# Editing a nanobody against a leucine-rich repeat protein

The target, a leucine-rich repeat-containing protein from Candidatus Electronema aureum (possibly a single domain): MSKEEALRRIKEAAETGATELNLDFQKLTELPLELFQLTNLTCLALVHNHLTSLPPEIVQLTNLRELWLYGNPLTSPPIEIAYKGIKAIREYFAAAKEGTKE

The starting nanobody: QVQLVESGGGLVQAGGSLRLSCAASGRTFSLTGMGWFRQAPGKEREFVAAILLRIGNTYYADSVKGRFTISRDNAKNTVYLQMNSLKPEDTAVYYCAALVGGGDAWSPKFMNYWGQGTQVTVSS

The two are predicted to dock like this:
């Protein structure tokens, strides 16, 4: 149900070139892959979902300036990093990639 | 860098209403979220309500849903808390708080800026 609504909103955002996307309260346990094609997004709200981790693909949203994550059971990135926003999240993934690129 | 000034607190009888205001000044262009916390005597400061300044989404603590409404006036960098159907348990100092960046830190330790607080007292 809520995954289907999330996909509908993502499709609509792609069709309209939206810069803001609200996926609050969608009961998501993972982010749909289609989300990472929305390269025009500057603001993404994911409040009160069931996400335990953010995939590294989130950094593909290079125009993203605001990422709202309140109410998710995040463990990766650590919650102290995730709560600081997308800049800190990008730094987290950049540091992890540097440590593993060999 | 950002200053937050609350107003609108006071004494009101149970069932009454108050409207709190929080004016932000200084480097306000960096703010992404604003909200309200409250602290009753002997208790920890707790989340009340928040608004995302760009996308407009609002969030509320369960204890205030349906009674409180957060809103904004972006032209004045001012956020409001309309408090209806007030109860004695709403008695607290209410603090405006603000965030930069887009994370989620509606706990007190992650807020970037705080106002000095305004007292709300609800008599029975």
């Amino acid at each position: 149900m809520s995954k289907e609504e999330a996909l509908r909103r993502i499709k609509e955002a792609a069709e309209t070139g939206a810069t803001e996307l609200n996926l609050d309260f969608q009961k998501l346990t993972e982010l749909p892959l289609e989300l990472f094609q929305l390269t025009n997004l500057t603001c993404l709200a994911l409040v009160h979902n069931h996400l335990t981790s953010l995939p590294p693909e989130i950094v593909q949203l290079t125009n993203l300036r605001e990422l709202w994550l309140y109410g998710n059971p995040l463990t990766s990135p650590p919650i102290e990093i995730a709560y600081k926003g997308i800049k800190a999240i990008r730094e987290y993934f950049a540091a992890a990639k540097e440590g593993t690129k060999e | 860098q950002v200053q937050l000034v609350e107003s609108g607190g006071g004494l009101v009888q149970a069932g009454g209403s108050l409207r709190l205001s929080c004016a932000a000044s200084g480097r306000t262009f960096s703010l992404t979220g604003m909200g309200w916390f409250r602290q009753a005597p002997g208790k920890e400061r707790e989340f009340v309500a928040a608004i995302l300044l760009r996308i407009g989404n609002t969030y509320y603590a369960d204890s205030v849903k349906g009674r409180f409404t957060i809103s904004r006036d972006n032209a004045k960098n001012t956020v409001y808390l309309q408090m209806n159907s007030l109860k004695p348990e709403d008695t607290a100092v209410y603090y405006c708080a603000a965030l930069v960046g887009g994370g989620d830190a509606w706990s007190p330790k992650f807020m970037n800026y705080w106002g000095q607080g305004t007292q709300v007292t609800v008599s029975s």

Numbering runs sequentially along each chain, with no antibody scheme. All structures and outcomes here are computed, and none has been confirmed by experiment.

The site spans the target's strands, which carry Glu20, Asn22, Cys43, Glu66, Leu67 and Trp68, the loop residues Asp24, Val47 and Tyr70, and the helical Tyr83. The nanobody meets it with all three binding loops, CDR1 to CDR3. Each variant is compared with the baseline, the best design so far.

## Gly102→Tyr

This CDR3 edit makes the modelled interface deteriorate sharply. Gly102 only grazes the target's Arg65 to Trp68 and Gly85, and with tyrosine no reliable pose emerges. The gap may be too narrow for a ring.

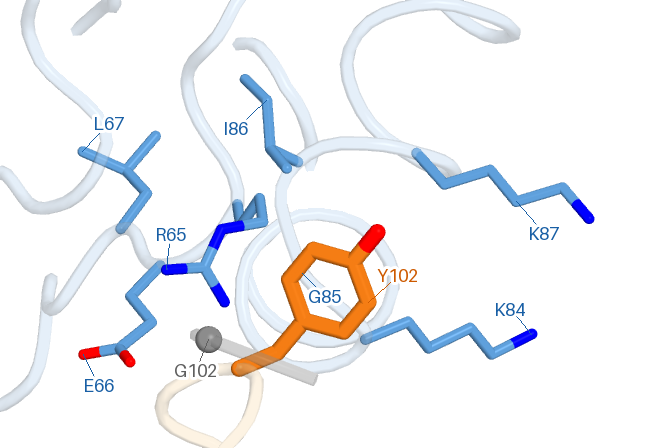
Gly102→Tyr near the target's Glu66, Leu67 and Gly85, with the old side chain gray, the new one orange and target residues blue. Each close-up shows one of several predicted models, with close polar atoms joined by dashes; the text goes by what most predictions agree on, which may be fewer bonds.

## Phe110→Leu

The variant is predicted to bind far worse. In CDR3, Phe110 rests against the target's Tyr83. Leucine remains hydrophobic but lacks a flat aromatic face, which may be why the complex cannot be modelled with confidence.

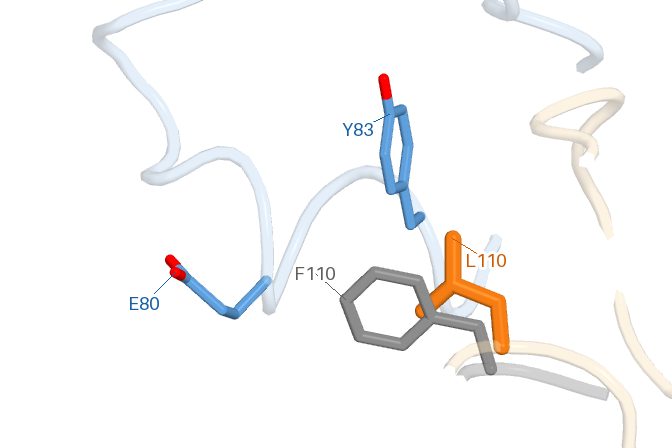
Phe110→Leu, overlaid on the baseline pose, with the target's Glu80 and Tyr83.

## Tyr59→Ser

Serine at this CDR2 position underperforms badly in silico. Tyr59 hydrogen-bonds to the target's Asp24 and packs against both Asp24 and Val47. The variant has no dependable pose, suggesting that a hydroxyl needs the ring's reach and packing surface.

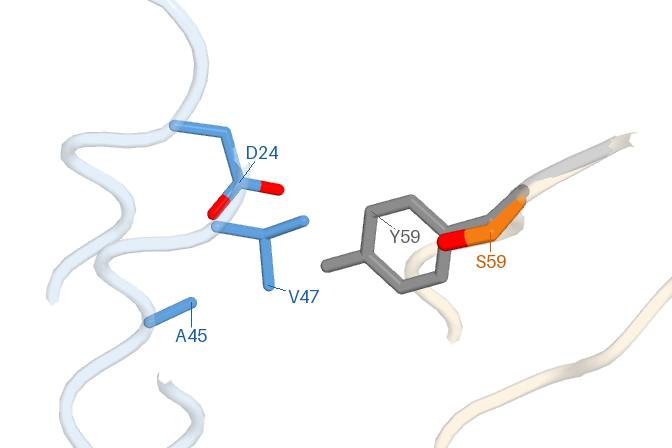
Tyr59→Ser, overlaid on the baseline pose, with the target's Asp24 and Val47.

## Asp104→Tyr

The modelled interface is essentially as good as before, and the baseline stays. Asp104, in CDR3, lies against the target's Leu69, Tyr70 and Tyr83, with a backbone-to-backbone hydrogen bond to Tyr83. Tyrosine makes its backbone bond with the target's Tyr70 instead, bonds to the Leu74 backbone, and packs on Leu74, Ile79, Ala82 and Tyr83. Gains and losses apparently balance.

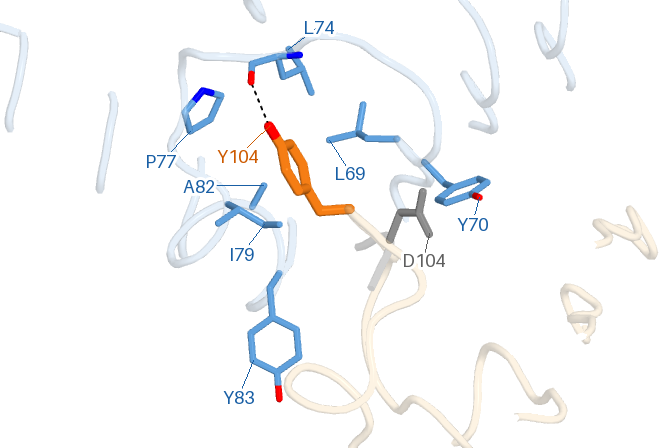
Asp104→Tyr among the target's Tyr70, Leu74, Ile79, Ala82 and Tyr83.

## Gly103→Val

With valine here in CDR3, predicted binding is worse. Gly103 forms a backbone-to-backbone hydrogen bond with the target's Leu67, whereas the variant's placement is uncertain. Such a close approach may depend on glycine's small size or flexibility.

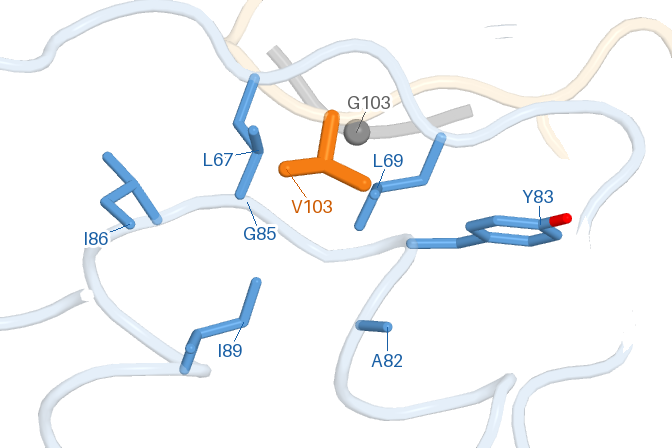
Gly103→Val near the target's Leu67, Tyr83 and Gly85.

## Gly103→Pro

Proline underperforms by a wide margin in silico and yields no trustworthy pose. It restricts the backbone and has no amide hydrogen to donate. As with valine, the loop may struggle to adopt the shape that pairs with the target's Leu67.

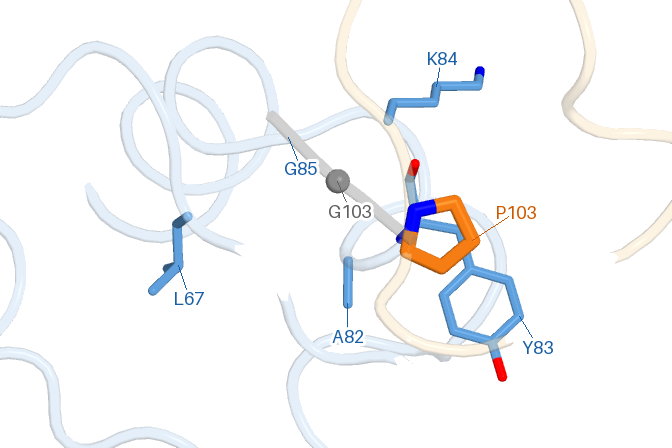
Gly103→Pro, overlaid on the baseline pose, with the target's Leu67, Tyr83 and Gly85.

## Tyr59→Gly

The modelled interface deteriorates severely, leaving the pose unresolved. Glycine removes both the hydroxyl that can bond to the target's Asp24 and the ring that covers Val47. Added flexibility seems to be no substitute.

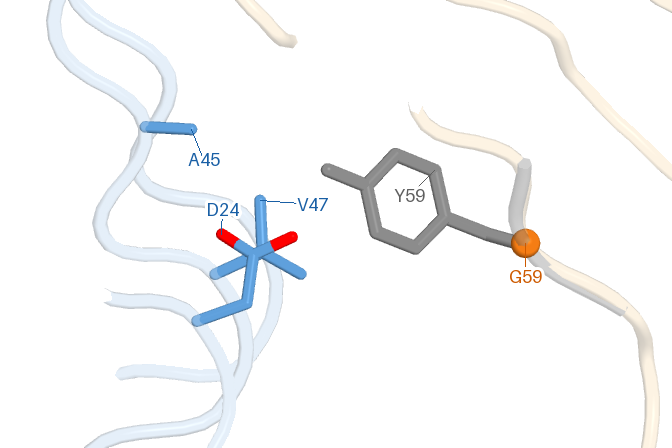
Tyr59→Gly, overlaid on the baseline pose, with the target's Asp24 and Val47.

## Tyr59→Asp

This variant is predicted to bind much worse, with no credible pose. Aspartate would bring a negative charge near the target's Asp24. Since neutral serine and glycine also fare poorly, however, losing tyrosine's contacts is the simpler explanation.

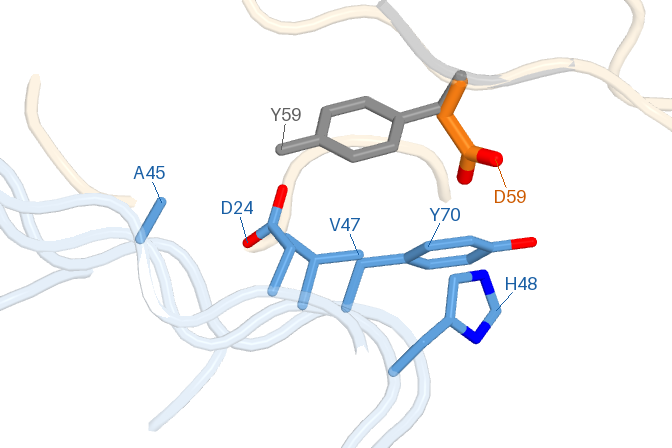
Tyr59→Asp, overlaid on the baseline pose, with the target's Asp24, Val47 and His48.

## Thr32→Leu

In CDR1, leucine brings a steep decline in the modelled interface. Thr32 packs against the target's Glu66 and Trp68, but the variant cannot be placed reliably. A larger, wholly nonpolar side chain may fit poorly beside that carboxylate.

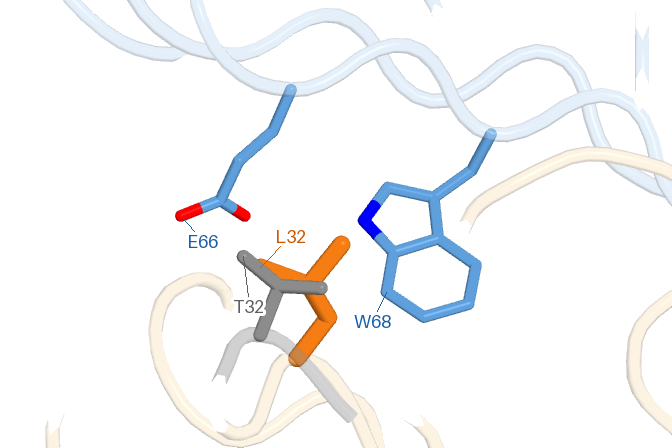
Thr32→Leu beside the target's Glu66 and Trp68.

## Gly102→Ile

Isoleucine heavily underperforms the baseline in silico. Glycine's light contact around the target's Leu67 and Gly85 again gives way to an uncertain pose, so the difficulty may be bulk in general, aromatic or not.

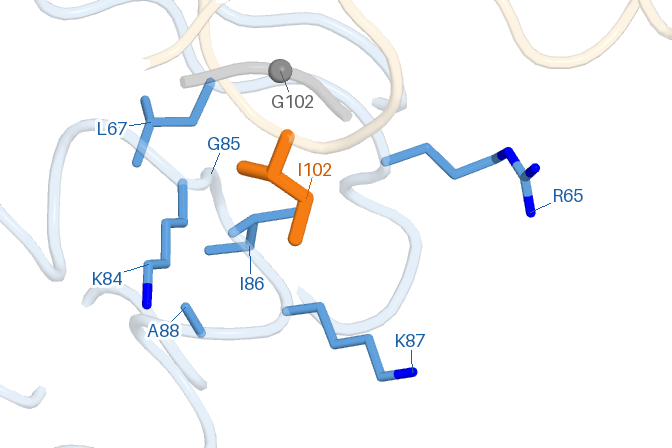
Gly102→Ile, overlaid on the baseline pose, with the target's Arg65, Leu67 and Gly85.

## Arg54→Ser

The modelled interface improves, and this CDR2 variant becomes the baseline. Arg54 forms a salt bridge with the target's Glu20 and a hydrogen bond to Thr42. Ser54 gives up both and bonds to the target's Glu66. Exposed salt bridges often contribute little, because water competes and a long side chain must be immobilized, so a short donor may be the better bargain.

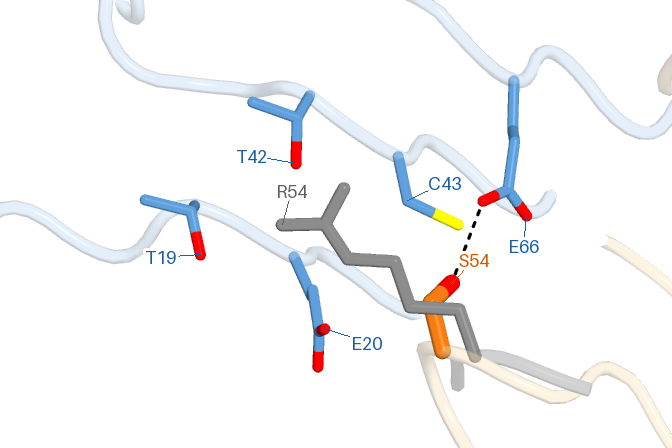
Arg54→Ser with the target's Glu20, Thr42 and Glu66.

## Thr32→Ile

On the Ser54 baseline, this edit is predicted to make binding far worse, and no convincing pose replaces threonine's packing on the target's Glu66 and Trp68. Isoleucine keeps threonine's branching yet fares like leucine, which points to size or polarity as the important feature.

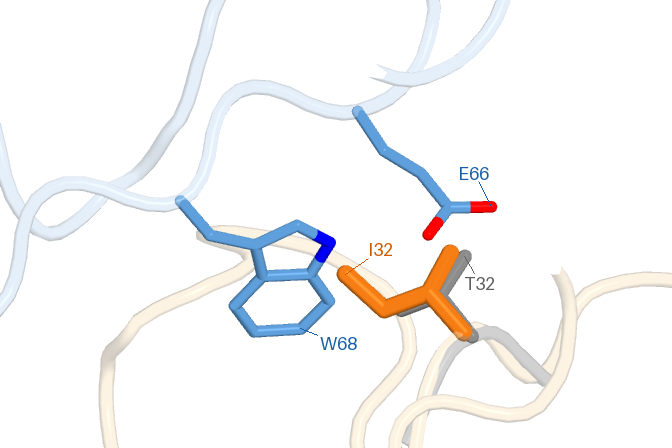
Thr32→Ile, overlaid on the baseline pose, with the target's Glu66 and Trp68.

## Gly102→His

The modelled interface deteriorates greatly. Like glycine in this baseline, histidine only brushes the target's Leu67, Trp68 and Tyr83 to Gly85. Meanwhile, the nanobody's Gly103 loses its backbone bond to Leu67. The ring appears to disturb the loop without offering anything in return.

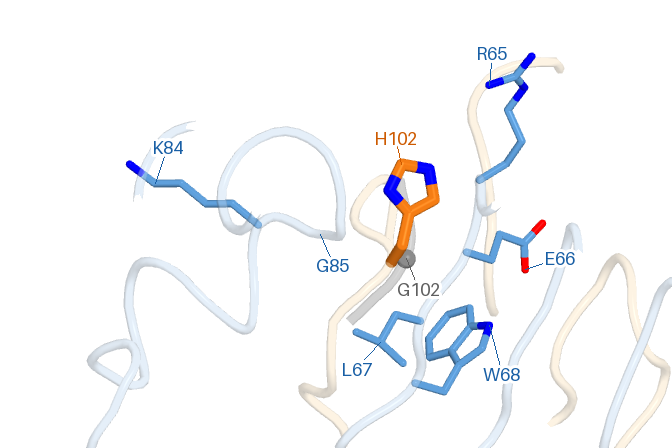
Gly102→His near the target's Leu67, Trp68, Lys84 and Gly85.

## Gly102→Thr

Threonine outperforms the baseline in silico and is carried forward alongside Ser54. Where glycine makes only glancing contact, Thr102 packs on the target's Glu66 and Trp68 and hydrogen-bonds to the Leu67 backbone. The nanobody's Tyr59 also gains packing on the target's Phe25.

Gly103 loses its bond to Leu67, as it does with histidine, but this time there is a replacement. Being small and polar, threonine plausibly fits where tyrosine, isoleucine and histidine do not.

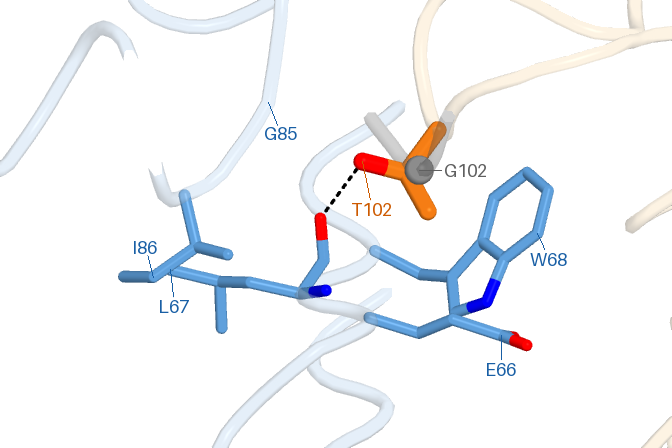
Gly102→Thr with the target's Glu66, Leu67 and Trp68.

## Gly33→Tyr

This CDR1 variant is predicted to bind much worse. Gly33 has no stable contact with the target, and tyrosine merely skims the target's Trp68. The pose shifts and the nanobody's Thr102 loses its bond to the Leu67 backbone, suggesting that the ring pushes the partners out of alignment.

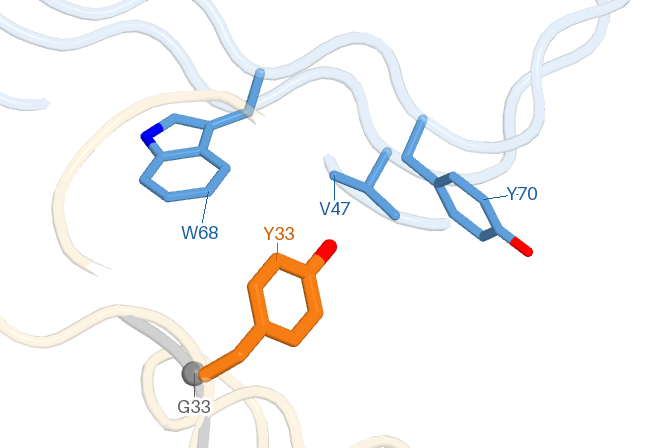
Gly33→Tyr, with the baseline nanobody overlaid on the new pose, near the target's Val47, Trp68 and Tyr70.

## Gly33→Ala

With alanine, the modelled interface improves, and Ala33 joins Ser54 and Thr102 in the baseline. Its methyl group packs on the target's Trp68, adding a contact that glycine lacks. The space seems to suit a methyl but not a ring.

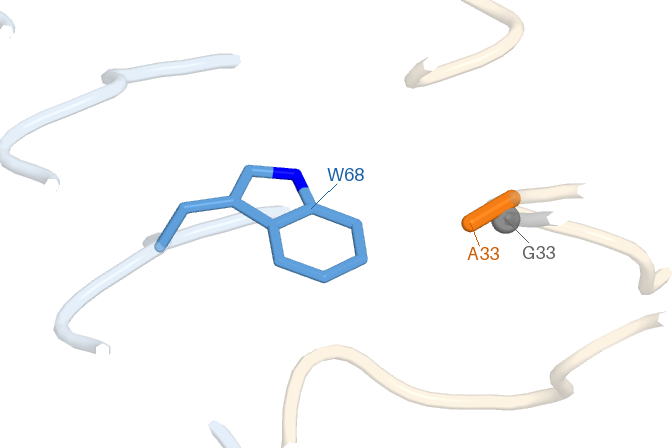
Gly33→Ala beside the target's Trp68.

## Ile55→Leu

Leucine at this CDR2 position underperforms drastically in silico. Ile55 lies across the target's Glu20, Leu21, Asn22 and Cys43, whereas Leu55 keeps only Glu20 and Cys43. The nanobody's Ser54 also loses its bond to the target's Glu66. These side chains are isomers, so the position of the branch probably determines the fit against the strands.

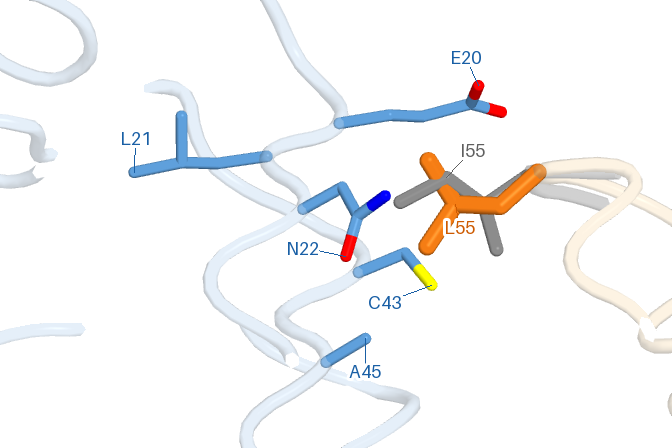
Ile55→Leu against the target's Glu20, Leu21, Asn22 and Cys43.

## Trp106→Arg

Predicted binding hardly changes, so the baseline keeps tryptophan. In CDR3, Trp106 packs on the target's Val47 and Tyr70. Arginine retains Tyr70 and trades Val47 for a hydrogen bond to the target's His48, seemingly an even exchange.

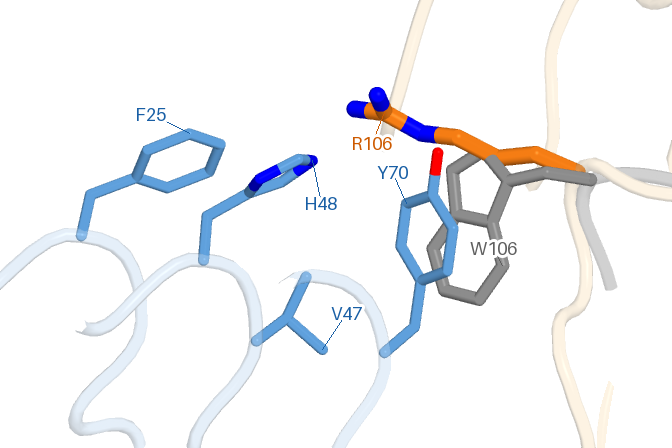
Trp106→Arg with the target's Val47, His48 and Tyr70.

## The resulting design

The best design overall combines Gly33→Ala, Arg54→Ser and Gly102→Thr. Its interface is modelled with confidence, and it is predicted to bind far better than the starting nanobody.

Final sequence: QVQLVESGGGLVQAGGSLRLSCAASGRTFSLTAMGWFRQAPGKEREFVAAILLSIGNTYYADSVKGRFTISRDNAKNTVYLQMNSLKPEDTAVYYCAALVGTGDAWSPKFMNYWGQGTQVTVSS

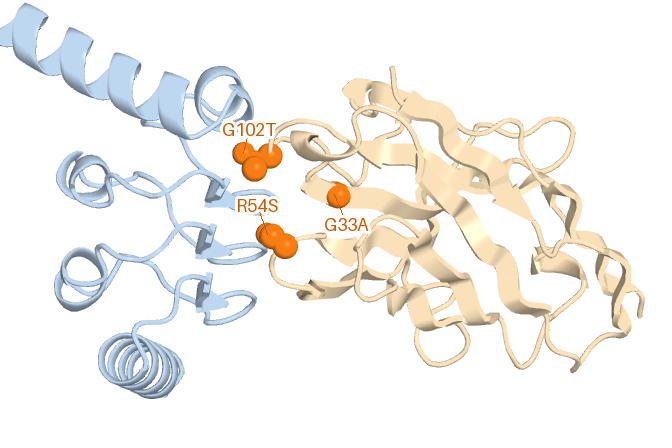
The final complex, with the target pale blue, the nanobody pale orange and the changed side chains as orange spheres.

## What this target wants from a binder

The predictions favor close packing around the target's Trp68, supplied by the nanobody's Thr32, Ala33, Leu52, Leu99 and Thr102. Small residues suit positions 32, 33 and 102, while the bulkier ones tried there are strongly disfavored. Short hydroxyl-bearing side chains do well nearby, with Ser54 bonding to the target's Glu66 and Thr102 to the Leu67 backbone.

In CDR2, the predictions favor keeping Ile55, rather than leucine, against the strands, and Tyr59, rather than a short residue, against the target's Asp24 and Val47. The nanobody's Asn57, never varied, adds hydrogen bonds to the target's Asn22 and Asp24.

In CDR3, glycine is preferred to valine or proline at 103, and phenylalanine to leucine at 110, although both were tested only in the starting design and neither is a main contact in the final one. Positions 104 and 106, near the target's Tyr70, look more forgiving, accepting tyrosine and arginine respectively with no clear predicted gain or loss.